Interviewer: An arginine sits among charged and hydrophobic neighbours at this site on 2-hydroxychromene-2-carboxylate isomerase from Gammaproteobacteria.

The target sequence is: MTTAIDYYFTSLSPYAYLGHNTFTSLAEQHKTAINYKPIKLPKLFAVLGVLPVKQRLQARQDYRLIELARWSTKRKLTLNLQPAFFPADPGLADRCTIVLQQAGQAVSEFVANVLAACWAKDQNIADEAVIRQILTSLNLDADGVVQQALSAEIEAIYESNTVDAIEKGVLGVPTYVYQNEPFWGQDRLDLLNDKLAG

The starting minibinder, 78 residues long, is: GGEEEEEEKEEIKKLLKEIKKIIKEAEEINEENGGKVSRLLDKIYFFEFYTDENDLEAVKKLKKRLEEILEEMKKAVQ

The two are predicted to dock like this:
């Protein structure tokens, strides 16, 4: 029995987008399961005192754009630096991820498509129609998944993931935790790979 | 500039104070109703977090958006 990777993220994260294919490929290569743990990022950042990007120093905002462009080139991924619908509430998408994980259905593919919808296809992931279209394109029961995403059970898990991230000292997203060792950022995936390889 | 920037900063302060009152009312509604409208309250926190509080037009849009969500919360618990 292999230890799983606890994956703290939100569907709105450009760094989760940039890292997703590399991360899931590494996990598959090493036959390591992923526990998808989407979190309510504003709650985490409120505890940490992290400012939203627009309130940070201009130099930090500028550097973030350089980093996003740099990594999109390295990962060979299209990334729109100025998506029309940002910020888009990821709450429905993140809750649908929890539903799909519980059902053992296409969770990696759903997360990839939601991240790309925002960062590559300039779609509004806060729009339920966009989320339903993604679910249907994956041959999933969109009505059932969306209905379950609104349940008290899924809400409790989403909140529990957020509290767990805060208690474990998660500093931002994406964070990959393997054998109690955190790797914060998609730019740490080479180091996670080293750990997975032994 | 000088005088125009100070007037804008004062208007932003006034709006942010009003926004805090809206958020508090939304929190009270959700608490009084056993968390039934927690998803709407999460939207309020989301929009608050992503709004540039130094941008008057952004703060005006935030207030309007939060008033709409608050009204939606009130209707949902009737």

What is the evidence for how they meet?

Designer: All structures and binding effects here are computed, and none is measured experimentally. The binder presents its second helix and the following loop. That helix runs from a charged patch on the target, comprising the arginine R95, K40 and E155, across a hydrophobic surface rich in prolines.

Interviewer: The first binder mutant combines S38K, D42Q and F49Y. S38 has no stable contact, D42 forms salt bridges with target K40 and R95, and F49 rests against target P42, F45, L51 and P52. What happens?

Designer: It is expected to be a much weaker binder. No reliable bound arrangement emerges, so the contacts cannot tell us which replacement is responsible.

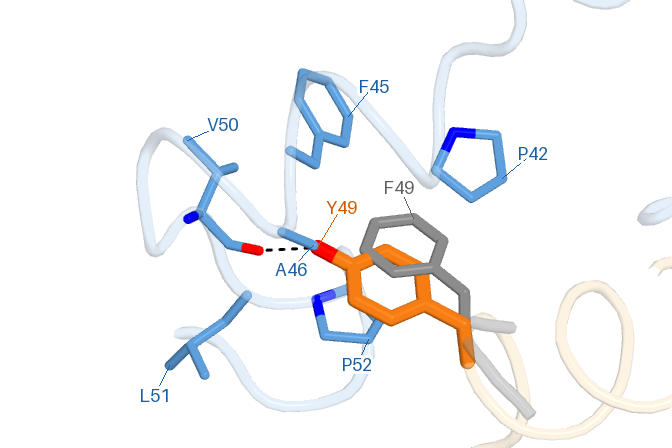
F49Y is shown near target P42, F45, L51 and P52, with the old side chain gray, the new one orange and target residues blue. These views use one predicted model apiece and draw its polar contacts as dashes; only those that persist from model to model count as bonds in the text.

Interviewer: What about D52N, E53L and N54S in the loop? D52 lies against target K54, E53 grazes target Q55, and N54 has no regular partner.

Designer: Predicted binding is essentially unchanged, so the starting design remains the parent sequence. L53 settles against Q55, N52 only brushes K54, and S54 stays free. A small gain and loss may cancel, or these contacts may matter little.

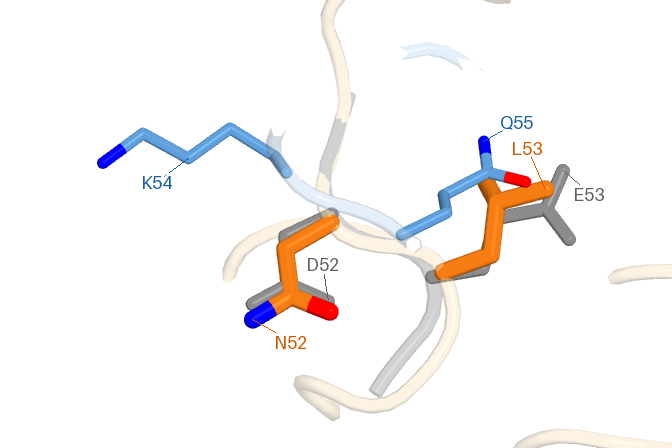
D52N and E53L appear beside target K54 and Q55.

Interviewer: F46 nestles among target L12, P87, A88, D89 and P90, while the backbone of T51 hydrogen-bonds to target Q55. How do F46R and T51Q fare?

Designer: Together they are predicted to impair binding severely, leaving the binder's position uncertain. A charged arginine plausibly suits that leucine and proline surface poorly, though T51Q could contribute.

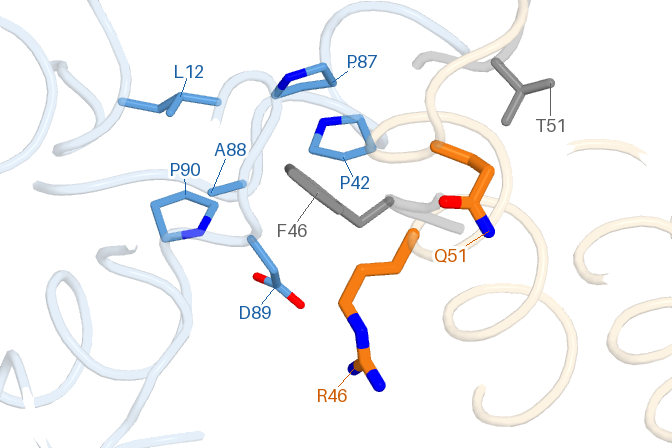
F46R and T51Q are drawn with target L12 and P87 through P90.

Interviewer: Take S38A, R39Y and E53T. S38 lacks a partner and E53 grazes target Q55. R39 contacts target R95 and L150, hydrogen-bonding to the leucine's backbone.

Designer: This mutant is expected to be a stronger binder and becomes the parent sequence. Y39 still lies against R95 and L150, A38 meets target E155, and T53 has no lasting contact. Elsewhere, binder Y50 trades target F86 for P52, and binder D52 shifts from target K54 to Q55. Removing a positive charge beside R95 may outweigh the lost hydrogen bond, but the replacements share the credit.

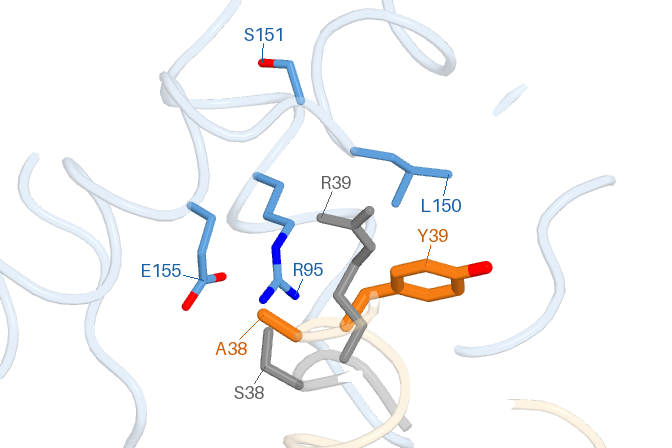
R39Y and S38A are shown with target R95, L150 and E155.

Interviewer: And D42E, K43Y and D52L? D42 pairs with target K40 and R95, K43 skims target D89, and D52 now contacts target Q55.

Designer: They are predicted to impair binding greatly. The complex has no dependable geometry. Larger side chains at 42 and 43 might crowd the interface, but that is conjecture.

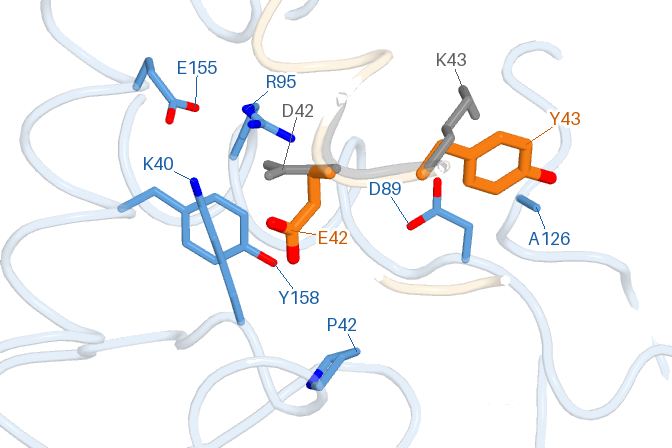
D42E and K43Y are overlaid on the parent sequence's pose near target K40, D89 and R95.

Interviewer: Y50 sits against target P52 and P87. What does Y50L do alone?

Designer: A far weaker binder is expected, with no well-defined placement. Aromatic faces stack well on proline rings, and a shorter, branched leucine probably cannot span these two.

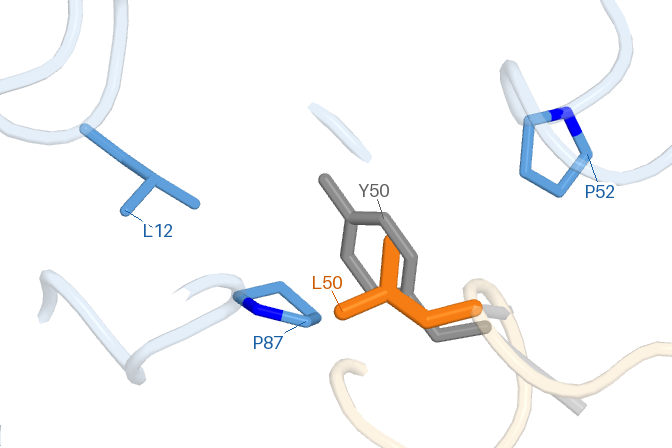
Y50L appears among target L12, P52 and P87.

Interviewer: How about F49Y by itself? In this parent sequence, F49 touches target P42, F45 and P52.

Designer: That replacement is predicted to improve binding, and it is carried forward. Tyrosine keeps those contacts and adds a hydrogen bond to the backbone of target V50, probably anchoring the ring. The first mutant also contains F49Y, which shows how a combination can hide a useful replacement.

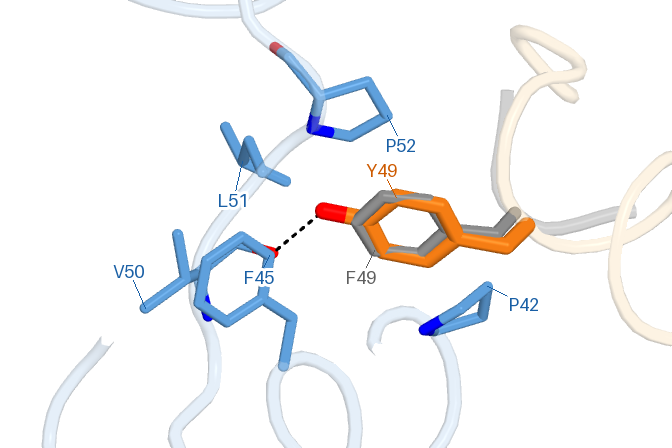
F49Y is drawn with target P42, F45, V50 and P52.

Interviewer: Consider F46A with Y49G. F46 covers target L12 and the P87 to P90 stretch, and Y49 has the contacts you just described.

Designer: The pair is predicted to impair binding sharply, and the binder cannot be placed with confidence. Removing both rings likely sacrifices much buried surface, and glycine may also loosen the helix.

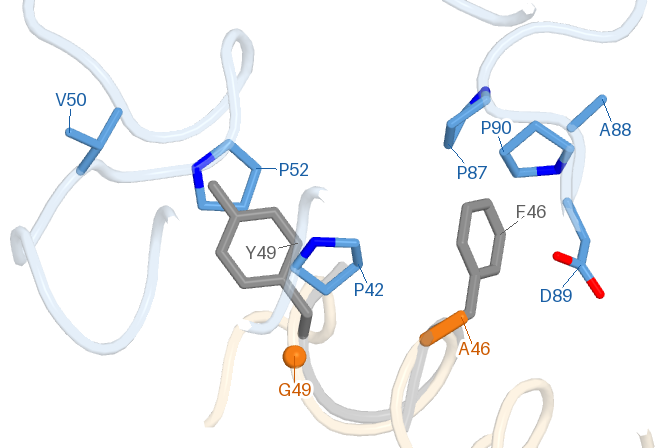
F46A and Y49G are overlaid on the parent sequence's pose near target P42, P52, P87 and P90.

Interviewer: With Y49 in place, what does Y50L do? Y50 still spans target P52 and P87.

Designer: Again, the mutant is expected to be a much weaker binder. This time it can be placed, and L50 reaches P87 but not P52, supporting the idea that the ring bridges the prolines.

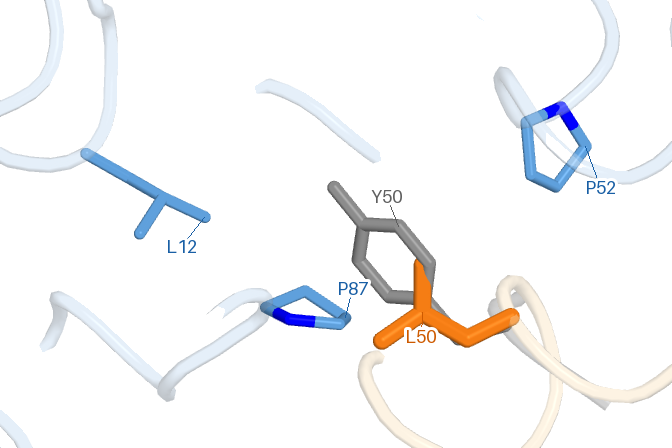
Y50L is shown beside target L12, P52 and P87.

Interviewer: Next come K9E and D42N. K9, on the first helix, has no steady partner. D42 makes salt bridges to target K40 and R95 and lies near target E155.

Designer: These are predicted to improve binding, and both enter the parent sequence. N42 loses the salt bridges but stays against K40 and hydrogen-bonds to E155, while E9 remains free. A neutral amide plausibly turns repulsion from E155 into attraction, although this pair does not separate the two replacements.

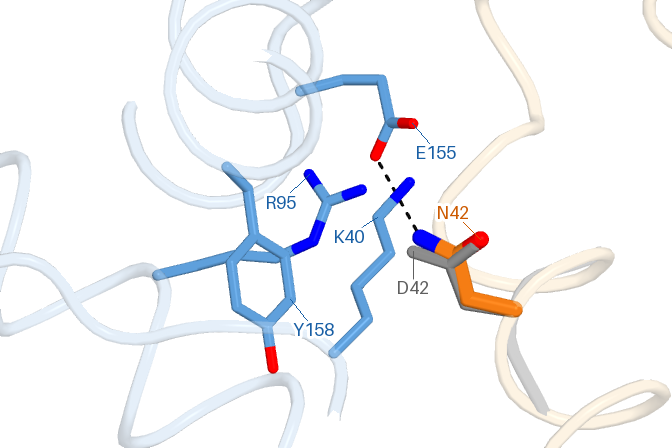
D42N appears with target K40, R95, E155 and Y158.

Interviewer: What of A38I and Y49M? A38 touches target E155. Y49 rests on target P42, F45 and P52, now hydrogen-bonding to the target backbone at both V50 and L51.

Designer: The result is expected to be a far weaker binder, without a trustworthy bound structure. Methionine offers neither ring nor hydroxyl, and isoleucine may be too bulky beside E155. Either could matter.

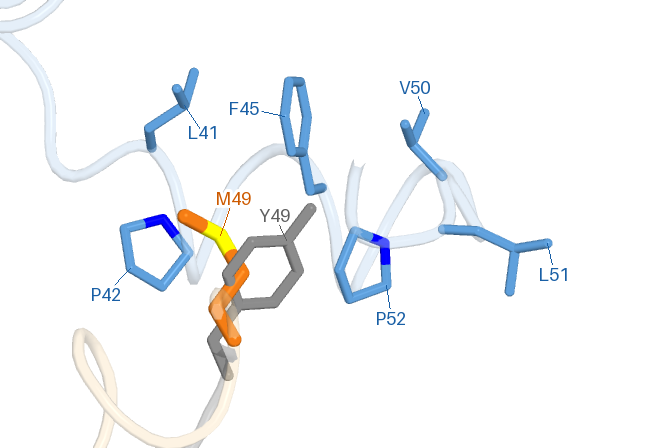
Y49M is drawn near target P42, F45, V50 and L51.

Interviewer: Suppose Y39L accompanies F46S. Y39 contacts target R95 and L150, and F46 contacts target L12 and P87 through P90.

Designer: That is predicted to impair binding heavily. No clear docking arrangement remains. A small, polar serine probably leaves the hydrophobic patch uncovered, while the share due to L39 is unknown.

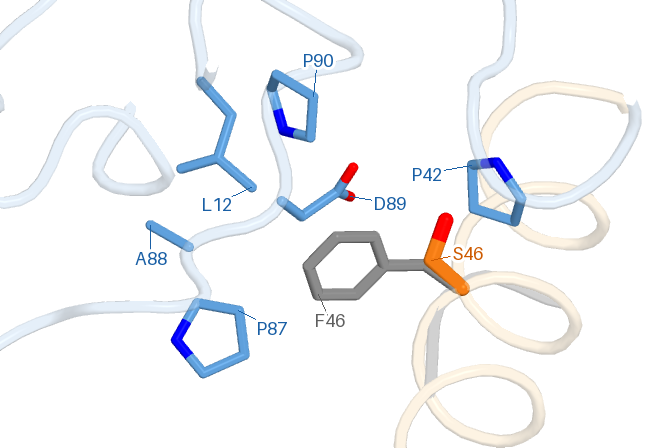
F46S is overlaid on the parent sequence's pose beside target L12, P87 and P90.

Interviewer: And K43I with F46L? K43 only skims target D89, while F46 occupies that same patch.

Designer: A much weaker binder is expected here too, and its orientation is unresolved. Hydrophobicity alone may not substitute for phenylalanine's broad, flat ring, though K43I clouds that inference.

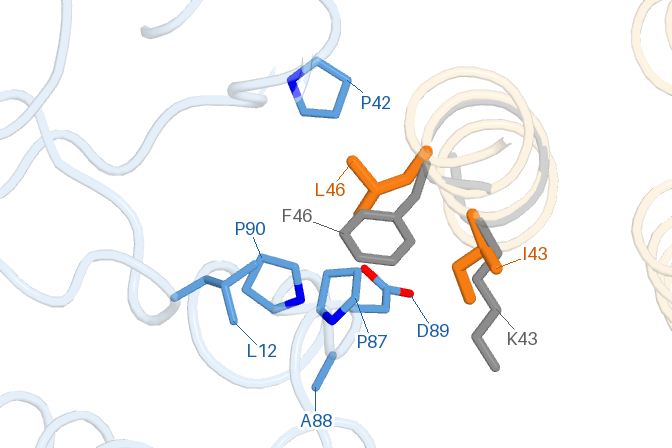
F46L and K43I are overlaid on the parent sequence's pose near target L12, P87, D89 and P90.

Interviewer: How do Y39H and N42D compare with the parent sequence? Y39 lies on target R95 and L150, and N42 touches target K40 and hydrogen-bonds to target E155.

Designer: They are predicted to impair binding. H39 keeps L150 but loses R95, and D42 regains its salt bridges while bringing negative charge beside E155. Both reduced packing and repulsion could contribute.

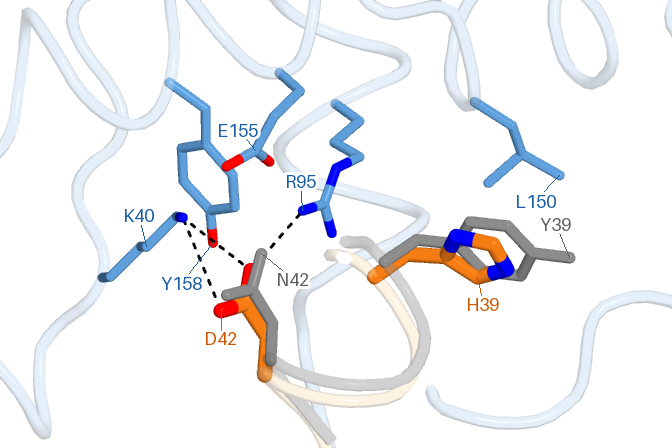
N42D and Y39H are shown with target K40, R95, L150 and E155.

Interviewer: Another mutant has N42D, Y49F and D52Y. N42 meets target K40 and E155, Y49 bonds to the target backbone at V50 and L51, and D52 touches target Q55.

Designer: It is expected to be a much weaker binder. F49 retains the ring contacts without the hydrogen bonds, D42 again neighbours E155, and Y52 still touches Q55. The missing hydroxyl plausibly adds to the cost of that charge.

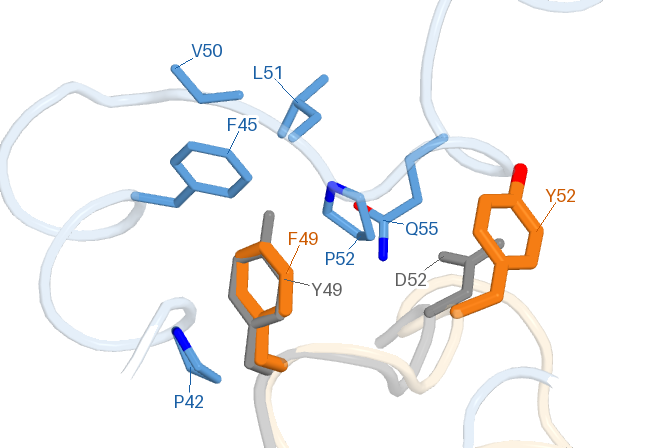
Y49F and D52Y appear with target F45, V50, L51 and Q55.

Interviewer: What if Y49F comes with A38E and D52N? A38 rests on target E155, and Y49 and D52 start with the same partners as before.

Designer: This combination is predicted to impair binding greatly. E38 puts like charge against E155, F49 lacks the hydrogen bonds, and N52 scarcely reaches target Q55. The backbone of binder T51 gains a hydrogen bond to Q55, apparently too little to compensate.

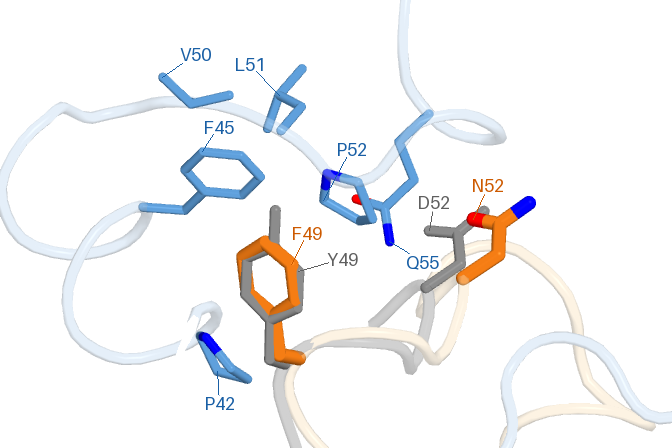
Y49F and D52N are drawn with target F45, V50, L51 and Q55.

Interviewer: What does N42D do alone, given that N42 touches target K40 and hydrogen-bonds to target E155?

Designer: A weaker binder is expected. Salt bridges to target K40 and R95 return, as does the bond from binder T51 to target Q55, but the hydrogen bond to E155 gives way to neighbouring negative charges. This isolates the preference for asparagine and suggests that suiting E155 matters more than the salt bridges.

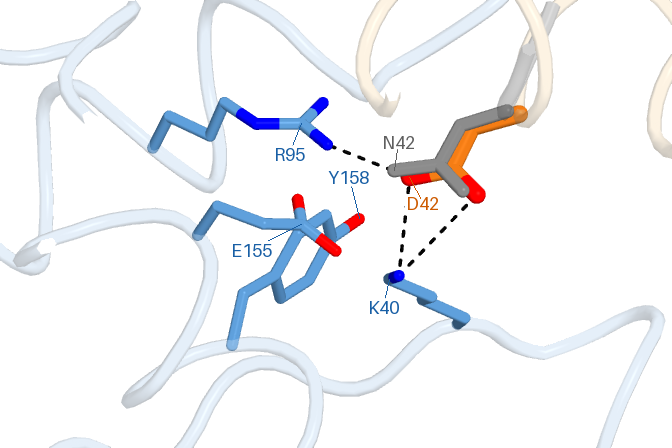
N42D is shown among target K40, R95, E155 and Y158.

Interviewer: And N42D with D52N, where N42 has those same partners and D52 lies against target Q55?

Designer: These replacements are also predicted to impair binding. D42 and T51 behave as in the previous mutant, and N52 stays against Q55. The aspartate at 42 is probably enough to explain the loss.

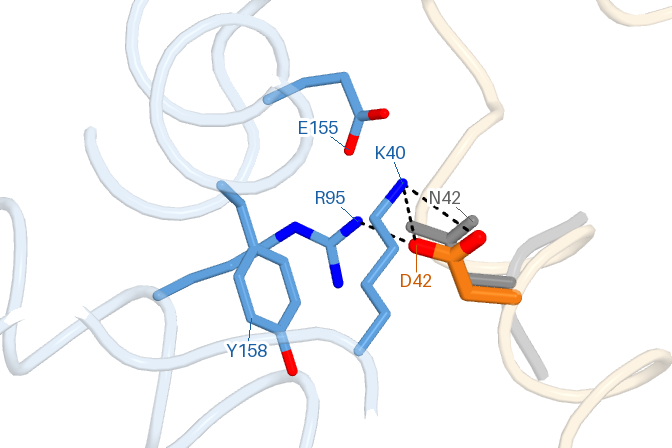
N42D appears beside target K40, R95, E155 and Y158.

Interviewer: Which design comes out best overall?

Designer: The parent sequence carrying K9E, S38A, R39Y, D42N, F49Y and E53T is expected to be a much stronger binder than the start, and its interface is modelled with confidence.

Its sequence is: GGEEEEEEEEEIKKLLKEIKKIIKEAEEINEENGGKVAYLLNKIYFFEYYTDTNDLEAVKKLKKRLEEILEEMKKAVQ

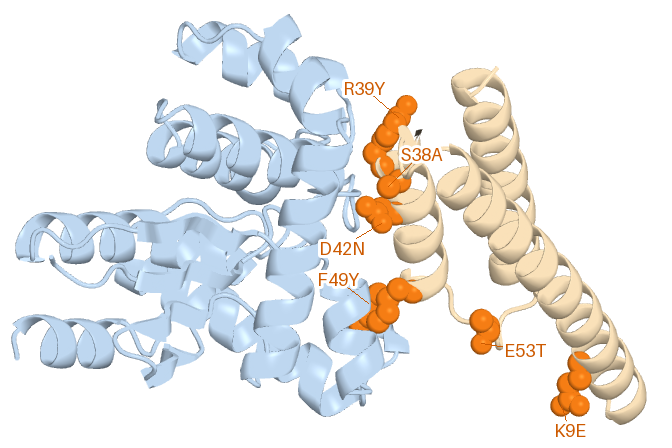
The whole final complex shows the target in pale blue, the binder in pale orange and side chains that differ from the start as orange spheres.

Interviewer: What does this target want from a binder?

Designer: The predictions favor aromatic rings along one helix face: F46 against target L12 and P87 through P90, Y50 across target P52 and P87, and Y49 on target P42, F45 and P52, with its hydroxyl reaching the target backbone. Single replacements support both tyrosines, while the case for F46 rests on combinations.

At the charged patch they favor neutral side chains, most clearly N42, which hydrogen-bonds to target E155. A small A38 and an aromatic Y39 also fit, though neither is tested alone. The binder's loop seems more tolerant. The predictions argue against shrinking the rings, removing the hydroxyl of Y49, or placing an acid beside target E155, even when it gains salt bridges.